Scientist: The target is NAD(P)H-dependent oxidoreductase subunit E from Brevundimonas sp.

Target sequence: MGRKDRPIERPGVQADPIYAAAVDRLKATLGIDRGMLLPWLHAVQAEFGYIDDRIVPVVADALNLSRADVHGVVTFYHDFRRQPA

Starting nanobody, numbered sequentially: QVQLVESGGGLVQAGGSLRLSCAASERISSFSVMGWFRQAPGKEREFVAAILIKFGITDYADSVKGRFTISRDNNKNTISLQMNSLKPEDTAVYYCAAKTDTEHVRDPRYYDHWGQGTQVTVSS

In silico complex, binder last:
């Protein structure tokens, strides 16, 4: 009965296929240089209407930044929405 | 006790330039955001510019975009404000400020540390 296992403890990083797919497209279109963080975040907001906290770990992992780094940029820049309209 | 000290203010003719500096008593990397505000006589303190220290990402009030540039120098432990194409309406006391989070960057009520201010006067 429940013994499976694959440990997927960080749900925002591993779990949501919509965010994983979006990040894969951004890797292909914008590249993975950490200097592309702002373009990445604008593209996320254009696609989803806001920056969901759950995509932050996935973006951070893709760009080799910490979650705090990405979160700080999202909250600093007044153009980003963190909630749906 | 964090101390911020502004310098570089003065009198300049319209169209001229000034560069303000703000020296911090501790490493500026200990803050998340630093910025500049200004206050003219009889007016409220207003946002001028801010910089997200770690990434060098900047934000400007519409009235100064294209004329003012905020920058940081981690080695000298300072931020600066290059002010070009100065206008008489830029006359004010300019304040350096710092905070440890990234929320409410344009609101002076959310800054934890302030300098004493430096006067900038632009004559017509």
């Amino acid at each position: 009965m429940g013994r499976k296992d694959r440990p997927i403890e960080r749900p925002g990083v591993q779990a949501d296929p919509i965010y994983a797919a979006a990040v894969d497209r951004l890797k292909a279109t914008l590249g993975i240089d950490r200097g592309m963080l702002l373009p990445w975040l604008h593209a996320v907001q254009a696609e989803f209407g806001y920056i969901d906290d759950r995509i932050v770990p996935v973006v951070a992992d893709a760009l080799n930044l910490s979650r705090a780094d990405v979160h700080g940029v999202v909250t600093f820049y007044h153009d980003f929405r963190r909630q749906p309209a | 006790q964090v101390q911020l000290v502004e310098s570089g203010g003065g009198l300049v003719q319209a169209g001229g330039s000034l560069r303000l500096s703000c020296a911090a008593s501790e490493r500026i990397s200990s803050f998340s955001v630093m910025g500049w505000f200004r206050q003219a006589p009889g007016k409220e303190r207003e946002f001028v510019a801010a910089i997200l220290i770690k990434f060098g990402i900047t934000d400007y009030a519409d009235s100064v975009k294209g004329r003012f540039t905020i920058s940081r120098d981690n080695n000298k432990n300072t931020i600066s404000l290059q002010m070009n194409s100065l206008k008489p309406e830029d006359t004010a006391v300019y304040y350096c400020a710092a905070k440890t989070d990234t929320e409410h960057v344009r609101d002076p009520r959310y800054y934890d540390h302030w300098g004493q201010g430096t006067q900038v006067t632009v004559s017509s």

Colleague: Every structure and effect here comes from comparing computed predictions, not from measurement.

Scientist: Round one, true or false: the nanobody mutation L52V strengthens binding.

Colleague: False; predicted binding gets much weaker. L52, in CDR2, rests against the target's V73 and F76, whereas the valine variant has no reliable placement. The shorter, branched side chain probably cannot reach across that hydrophobic patch.

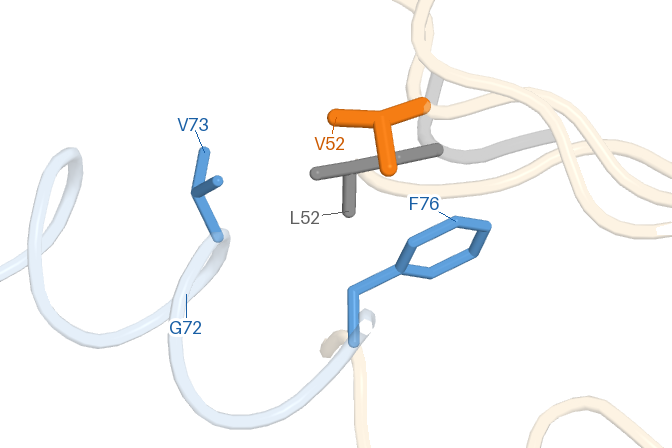
L52V beside target G72, V73 and F76, with the old side chain gray, the new one orange and target residues blue. Dashes in these pictures mark polar contacts in a single prediction; the description keeps to bonds found in a majority of the models.

Scientist: Do F55L, I57V, T102I and V105F together damage binding?

Colleague: They do; predicted binding suffers badly, with no dependable pose. In CDR2, F55 covers target L65, D69 and V73, and I57 meets L38, V73, F76 and Y77. In CDR3, V105 touches target F76, while T102 hydrogen-bonds to T75 and the G72 backbone. Isoleucine lacks threonine's hydroxyl, which may matter, but no mutation is isolated.

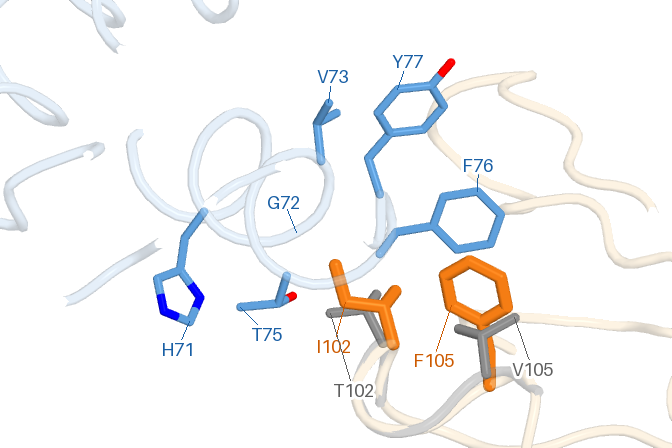
T102I and V105F, overlaid on the incumbent's pose, near target G72, T75 and F76.

Scientist: Does a variant with I51F, F55L, I57M and E103I gain or lose affinity?

Colleague: It loses a great deal of predicted affinity, and its position is uncertain. I51 only grazes target F76, but E103 forms a salt bridge with target R82, which isoleucine cannot do. Two hydrophobic CDR2 contacts change shape as well, so the cause may be shared.

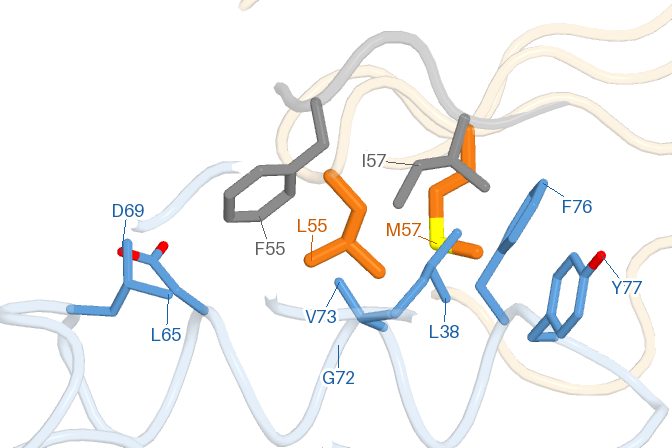
F55L and I57M, overlaid on the incumbent's pose, near target L38, L65, V73 and Y77.

Scientist: What effect does D59E have?

Colleague: No discernible effect on predicted affinity. D59, in CDR2, lies against target F76. The longer glutamate also reaches Y77 and H78, hydrogen-bonding to the latter's side chain and backbone. Those extra contacts bring no evident benefit, and the incumbent keeps D59.

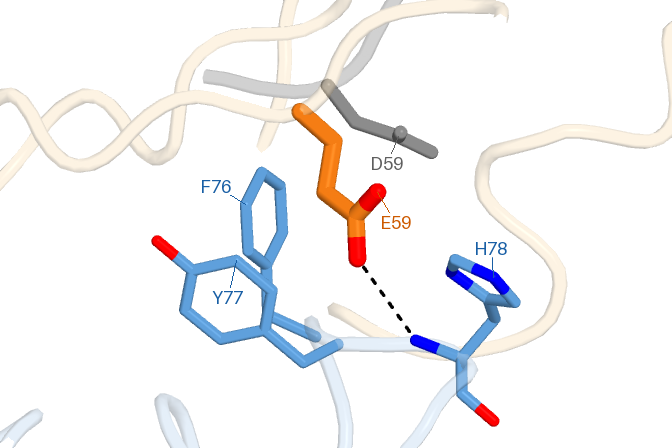
D59E beside target F76, Y77 and H78.

Scientist: True or false: V33L, A50P, T58Y and T102Y would boost affinity.

Colleague: False; predicted affinity goes down, and the docking is unreliable. V33 in CDR1 and A50 in CDR2 both contact target F76, which T58 just brushes. Larger side chains might crowd that ring, and tyrosine may be too long to reproduce T102's hydrogen bonds.

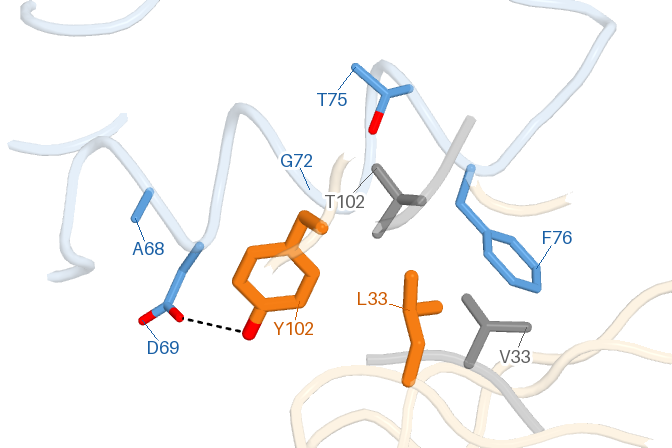
T102Y and V33L near target G72, T75 and F76.

Scientist: True or false: L52N, T100L, V105P and D112E strengthen binding.

Colleague: False; modelled binding weakens, with no settled arrangement. T100 and D112, in CDR3, have no consistent target contact, while L52 and V105 both touch target F76. Polar asparagine at the hydrophobic position 52 is a plausible culprit, though unproven.

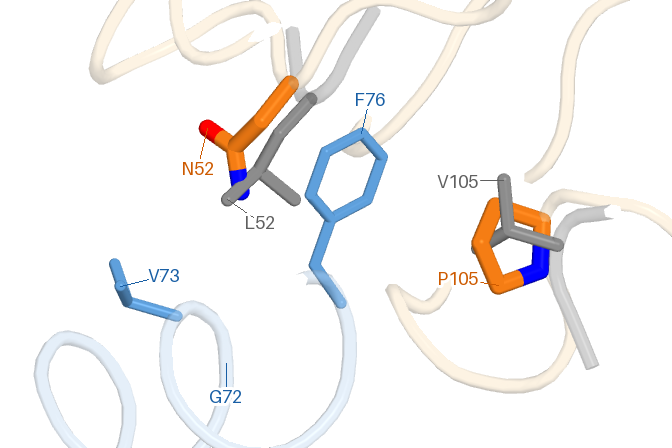
L52N and V105P near target G72, V73 and F76.

Scientist: Is binding harmed by L52K, T58V, T102I and R106N?

Colleague: It is; predicted binding suffers severely, and no convincing complex emerges. T58 and R106 make only glancing contacts, the latter with target H78. The likelier problems are a charge facing target V73 and F76, and the loss of T102's hydroxyl.

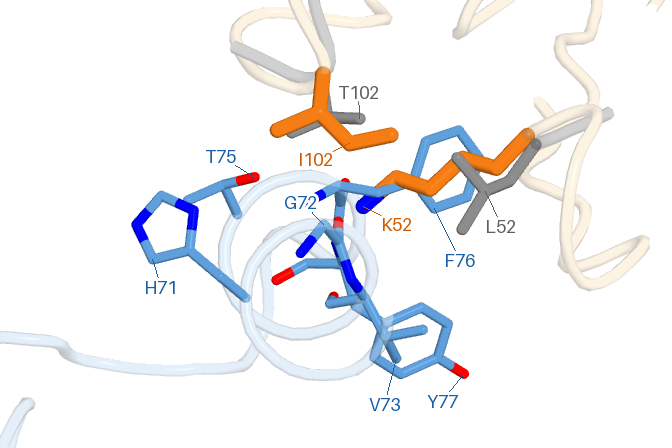
T102I and L52K, overlaid on the incumbent's pose, near target G72, V73, T75 and F76.

Scientist: Does F55M gain or lose affinity against the incumbent?

Colleague: Neither; predicted affinity is conserved. Methionine touches the same target residues as phenylalanine, L65, D69 and V73, suggesting that an aromatic ring is dispensable here. The starting design remains the incumbent.

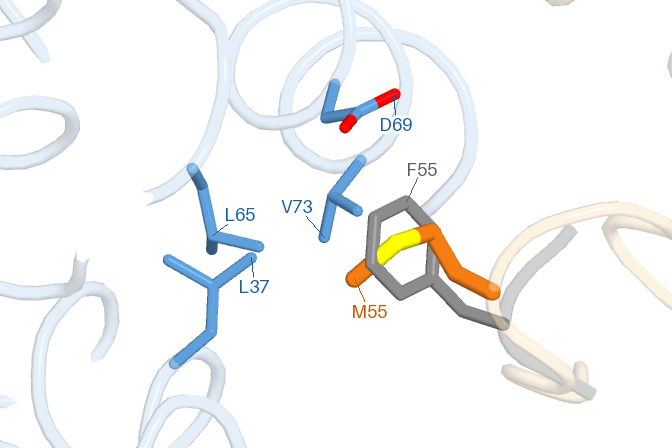
F55M beside target L37, L65, D69 and V73.

Scientist: How does F55E affect affinity?

Colleague: Predicted affinity decreases sharply, and the pose becomes uncertain. Glutamate would bring a negative charge next to target D69 and remove hydrophobic cover from L65 and V73. Both are probably unfavorable.

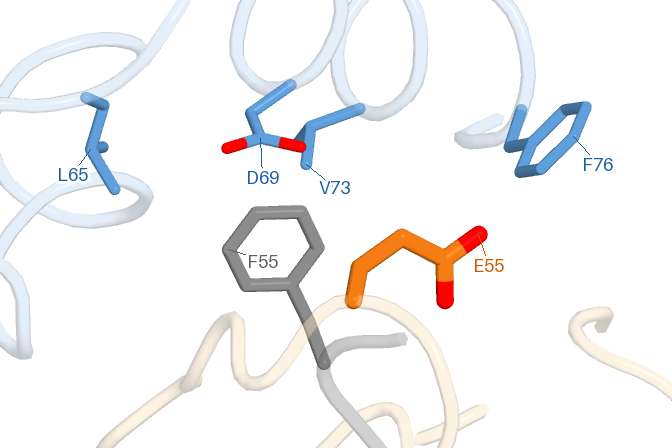
F55E near target L65, D69 and V73.

Scientist: True or false: I57Y, E103S, H104R and V105P would raise affinity.

Colleague: True, predicted affinity goes up, and this becomes the incumbent. Y57 keeps target L38, V73 and Y77 but leaves F76, and the nanobody's T58 gains a backbone hydrogen bond to Y77. P105 preserves valine's contact with target F76, while T102 stops packing there. S103 gives up the bridge to target R82 and, like R104, only skims T75. The new hydrogen bond may help, but no single mutation can take the credit.

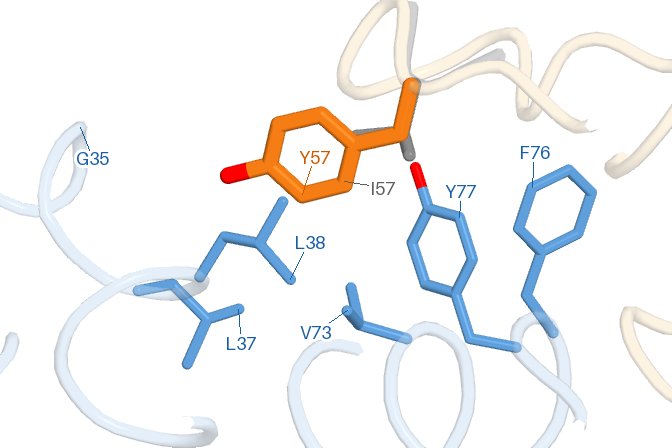
I57Y beside target L38, V73, F76 and Y77.

Scientist: True or false: L52N, Y57L, S103E and P105V tighten binding.

Colleague: False; predicted binding is far weaker, without a trustworthy pose. Positions 103 and 105 merely regain their starting residues. I would suspect the polar replacement for L52, or the loss of Y57's ring against target L38, V73 and Y77.

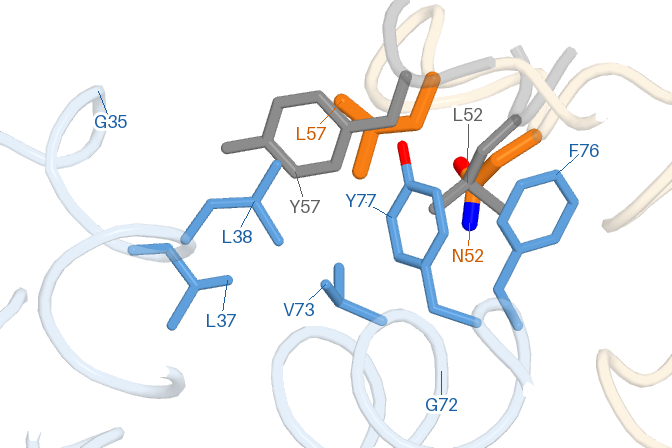
Y57L and L52N near target L38, V73, F76 and Y77.

Scientist: Do A50I, I51T, L52F and T58G damage binding?

Colleague: They do; computed binding drops steeply, and placement is unclear. Extra bulk at 50 and 52 could crowd target F76. Glycine could still make T58's backbone bond to target Y77, but might loosen the strand that presents it.

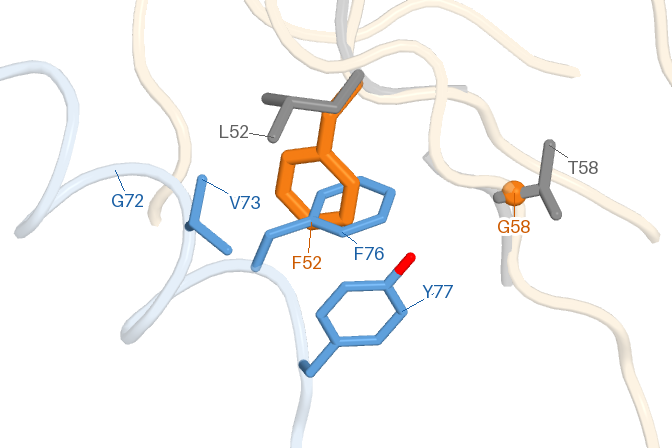
L52F and T58G, overlaid on the incumbent's pose, near target V73, F76 and Y77.

Scientist: With L52K, Y57R, P105N and R106Q, is affinity gained or lost?

Colleague: Predicted affinity falls heavily, leaving no credible pose. L52, Y57 and P105 cover a largely hydrophobic target surface that includes L38, V73 and F76. Burying two charges and an amide there would presumably be costly.

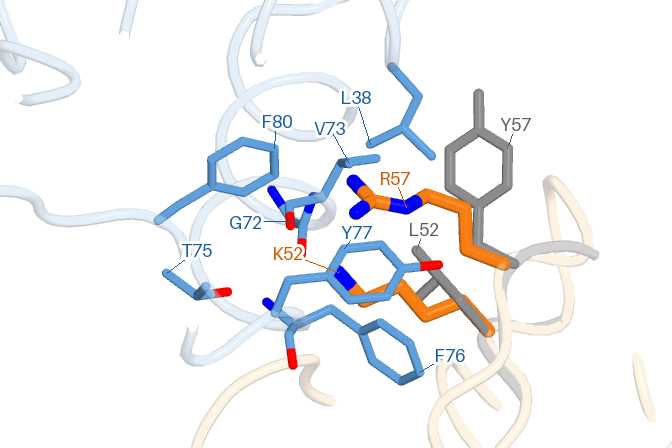
Y57R and L52K, overlaid on the incumbent's pose, near target L38, V73, F76 and Y77.

Scientist: What do F55I, T58F, S103N and P105I do to affinity?

Colleague: Predicted affinity decreases greatly, and the new contacts cannot be assigned. In this incumbent, F55 meets target L37, D69 and V73, and P105 meets F76. Branched isoleucine might fit either site poorly, but the other mutations could also be responsible.

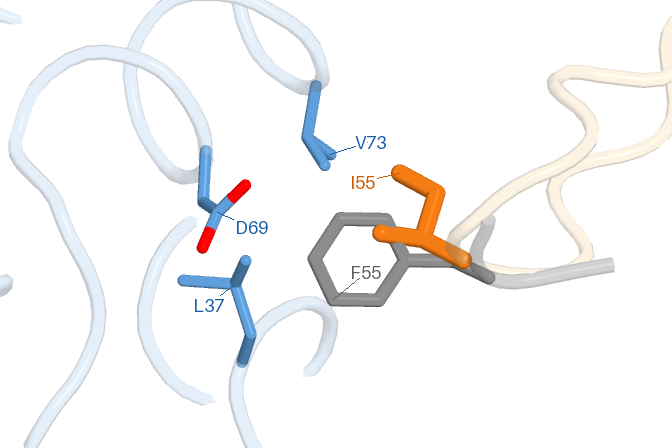
F55I, overlaid on the incumbent's pose, near target L37, D69 and V73.

Scientist: True or false: I51Y, F55Y, P105V and R106K would boost affinity.

Colleague: False; expected affinity goes far down, with no clear binding mode. I51 and R106 hardly touch the target, and valine is the original residue at 105. Tyrosine might disturb CDR2 at 51, or place an awkward hydroxyl near target L37 and V73 at 55. The contacts do not settle it.

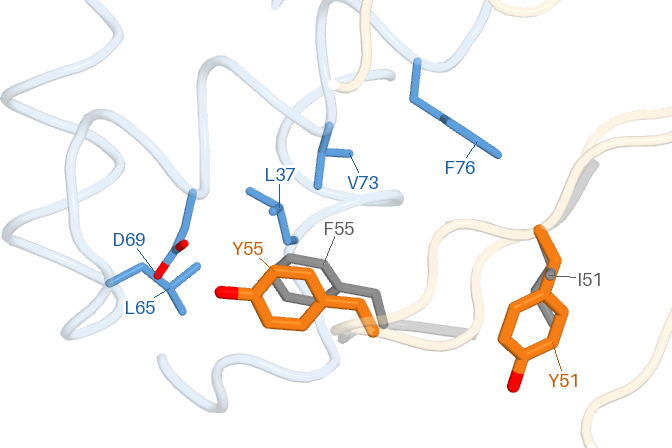
F55Y and I51Y near target L37, D69, V73 and F76.

Scientist: True or false: I51P, L52W, Y57F and R104K strengthen binding.

Colleague: False; predicted binding gets much weaker, and the pose is unresolved. The mutations at 57 and 104 are conservative. Proline could distort the strand at 51, and tryptophan may be too bulky for L52's place against target V73 and F76.

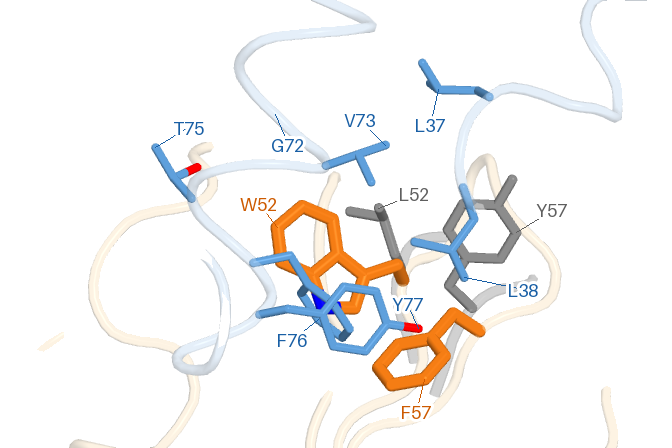
Y57F and L52W, overlaid on the incumbent's pose, near target L38, V73, F76 and Y77.

Scientist: Does F55M damage binding in the present incumbent?

Colleague: It doesn't; predicted binding improves, and the mutation is kept. Position 55 trades target L37 and V73 for L65 while retaining D69, and the nanobody's T102 loses its hydrogen bond to target G72. These contacts do not explain the gain. Since F55M is neutral in the starting design, its value apparently depends on the surrounding residues.

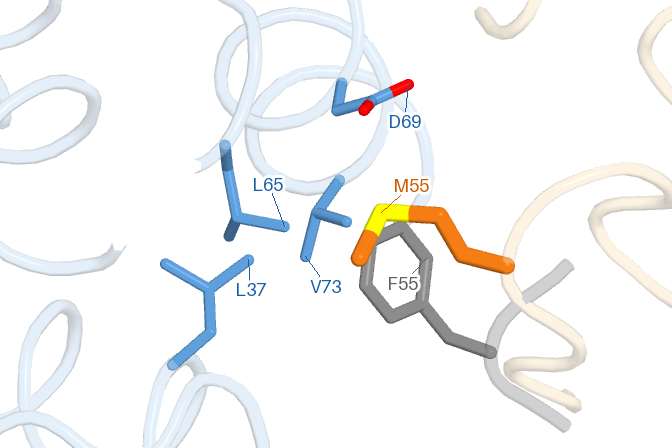
F55M beside target L37, L65, D69 and V73.

Scientist: Does the variant with L52M, K54R, S103E and P105G gain or lose affinity?

Colleague: It gains predicted affinity and becomes the incumbent. M52 adds target G72 to its contacts with V73 and F76, perhaps helped by its flexible chain. R54 keeps lysine's salt bridge to target D69, though with less packing, and E103 restores the bridge to R82. G105 swaps packing on target F76 for a hydrogen bond between backbones. Elsewhere, M55 moves from target L65 to V73, D59 reaches Y77, and T102 regains its bond to G72. The gain belongs to the group.

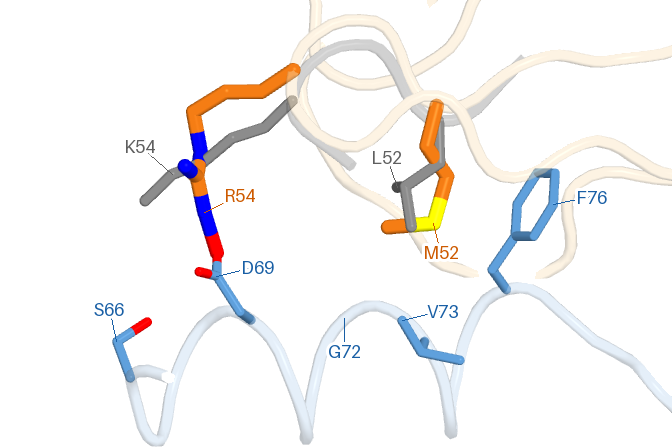
L52M and K54R beside target D69, G72, V73 and F76.

Scientist: Which design is best overall?

Colleague: This one, predicted to bind far better than the start, with a confidently modelled interface. It carries L52M, K54R, F55M, I57Y, H104R and V105G.

Final sequence: QVQLVESGGGLVQAGGSLRLSCAASERISSFSVMGWFRQAPGKEREFVAAIMIRMGYTDYADSVKGRFTISRDNNKNTISLQMNSLKPEDTAVYYCAAKTDTERGRDPRYYDHWGQGTQVTVSS

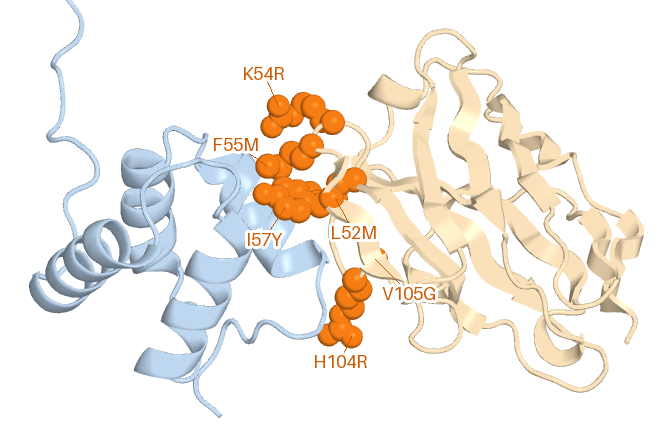
The final complex, with the target pale blue, the nanobody pale orange and side chains that differ from the start as orange spheres.

Scientist: So what does this target want from a binder?

Colleague: The predictions favor hydrophobic cover for target V73 and F76. That means small V33 and A50, leucine or methionine at 52, and methionine at 55, with Y57 extending to target L38 and Y77.

Around that core, they favor a positive residue at 54 facing target D69, and threonine at 102 for hydrogen bonding near G72 and T75. E103 pairs with target R82, although one improvement comes without that bridge. The nanobody's T58, R104 and G105 make backbone hydrogen bonds to target Y77, T75 and F76, respectively.

The clearest things to avoid are valine at 52 and glutamate at 55. Polar or aromatic residues at 52, and replacements for T102, also look unfavorable, but only on the evidence of combined mutations.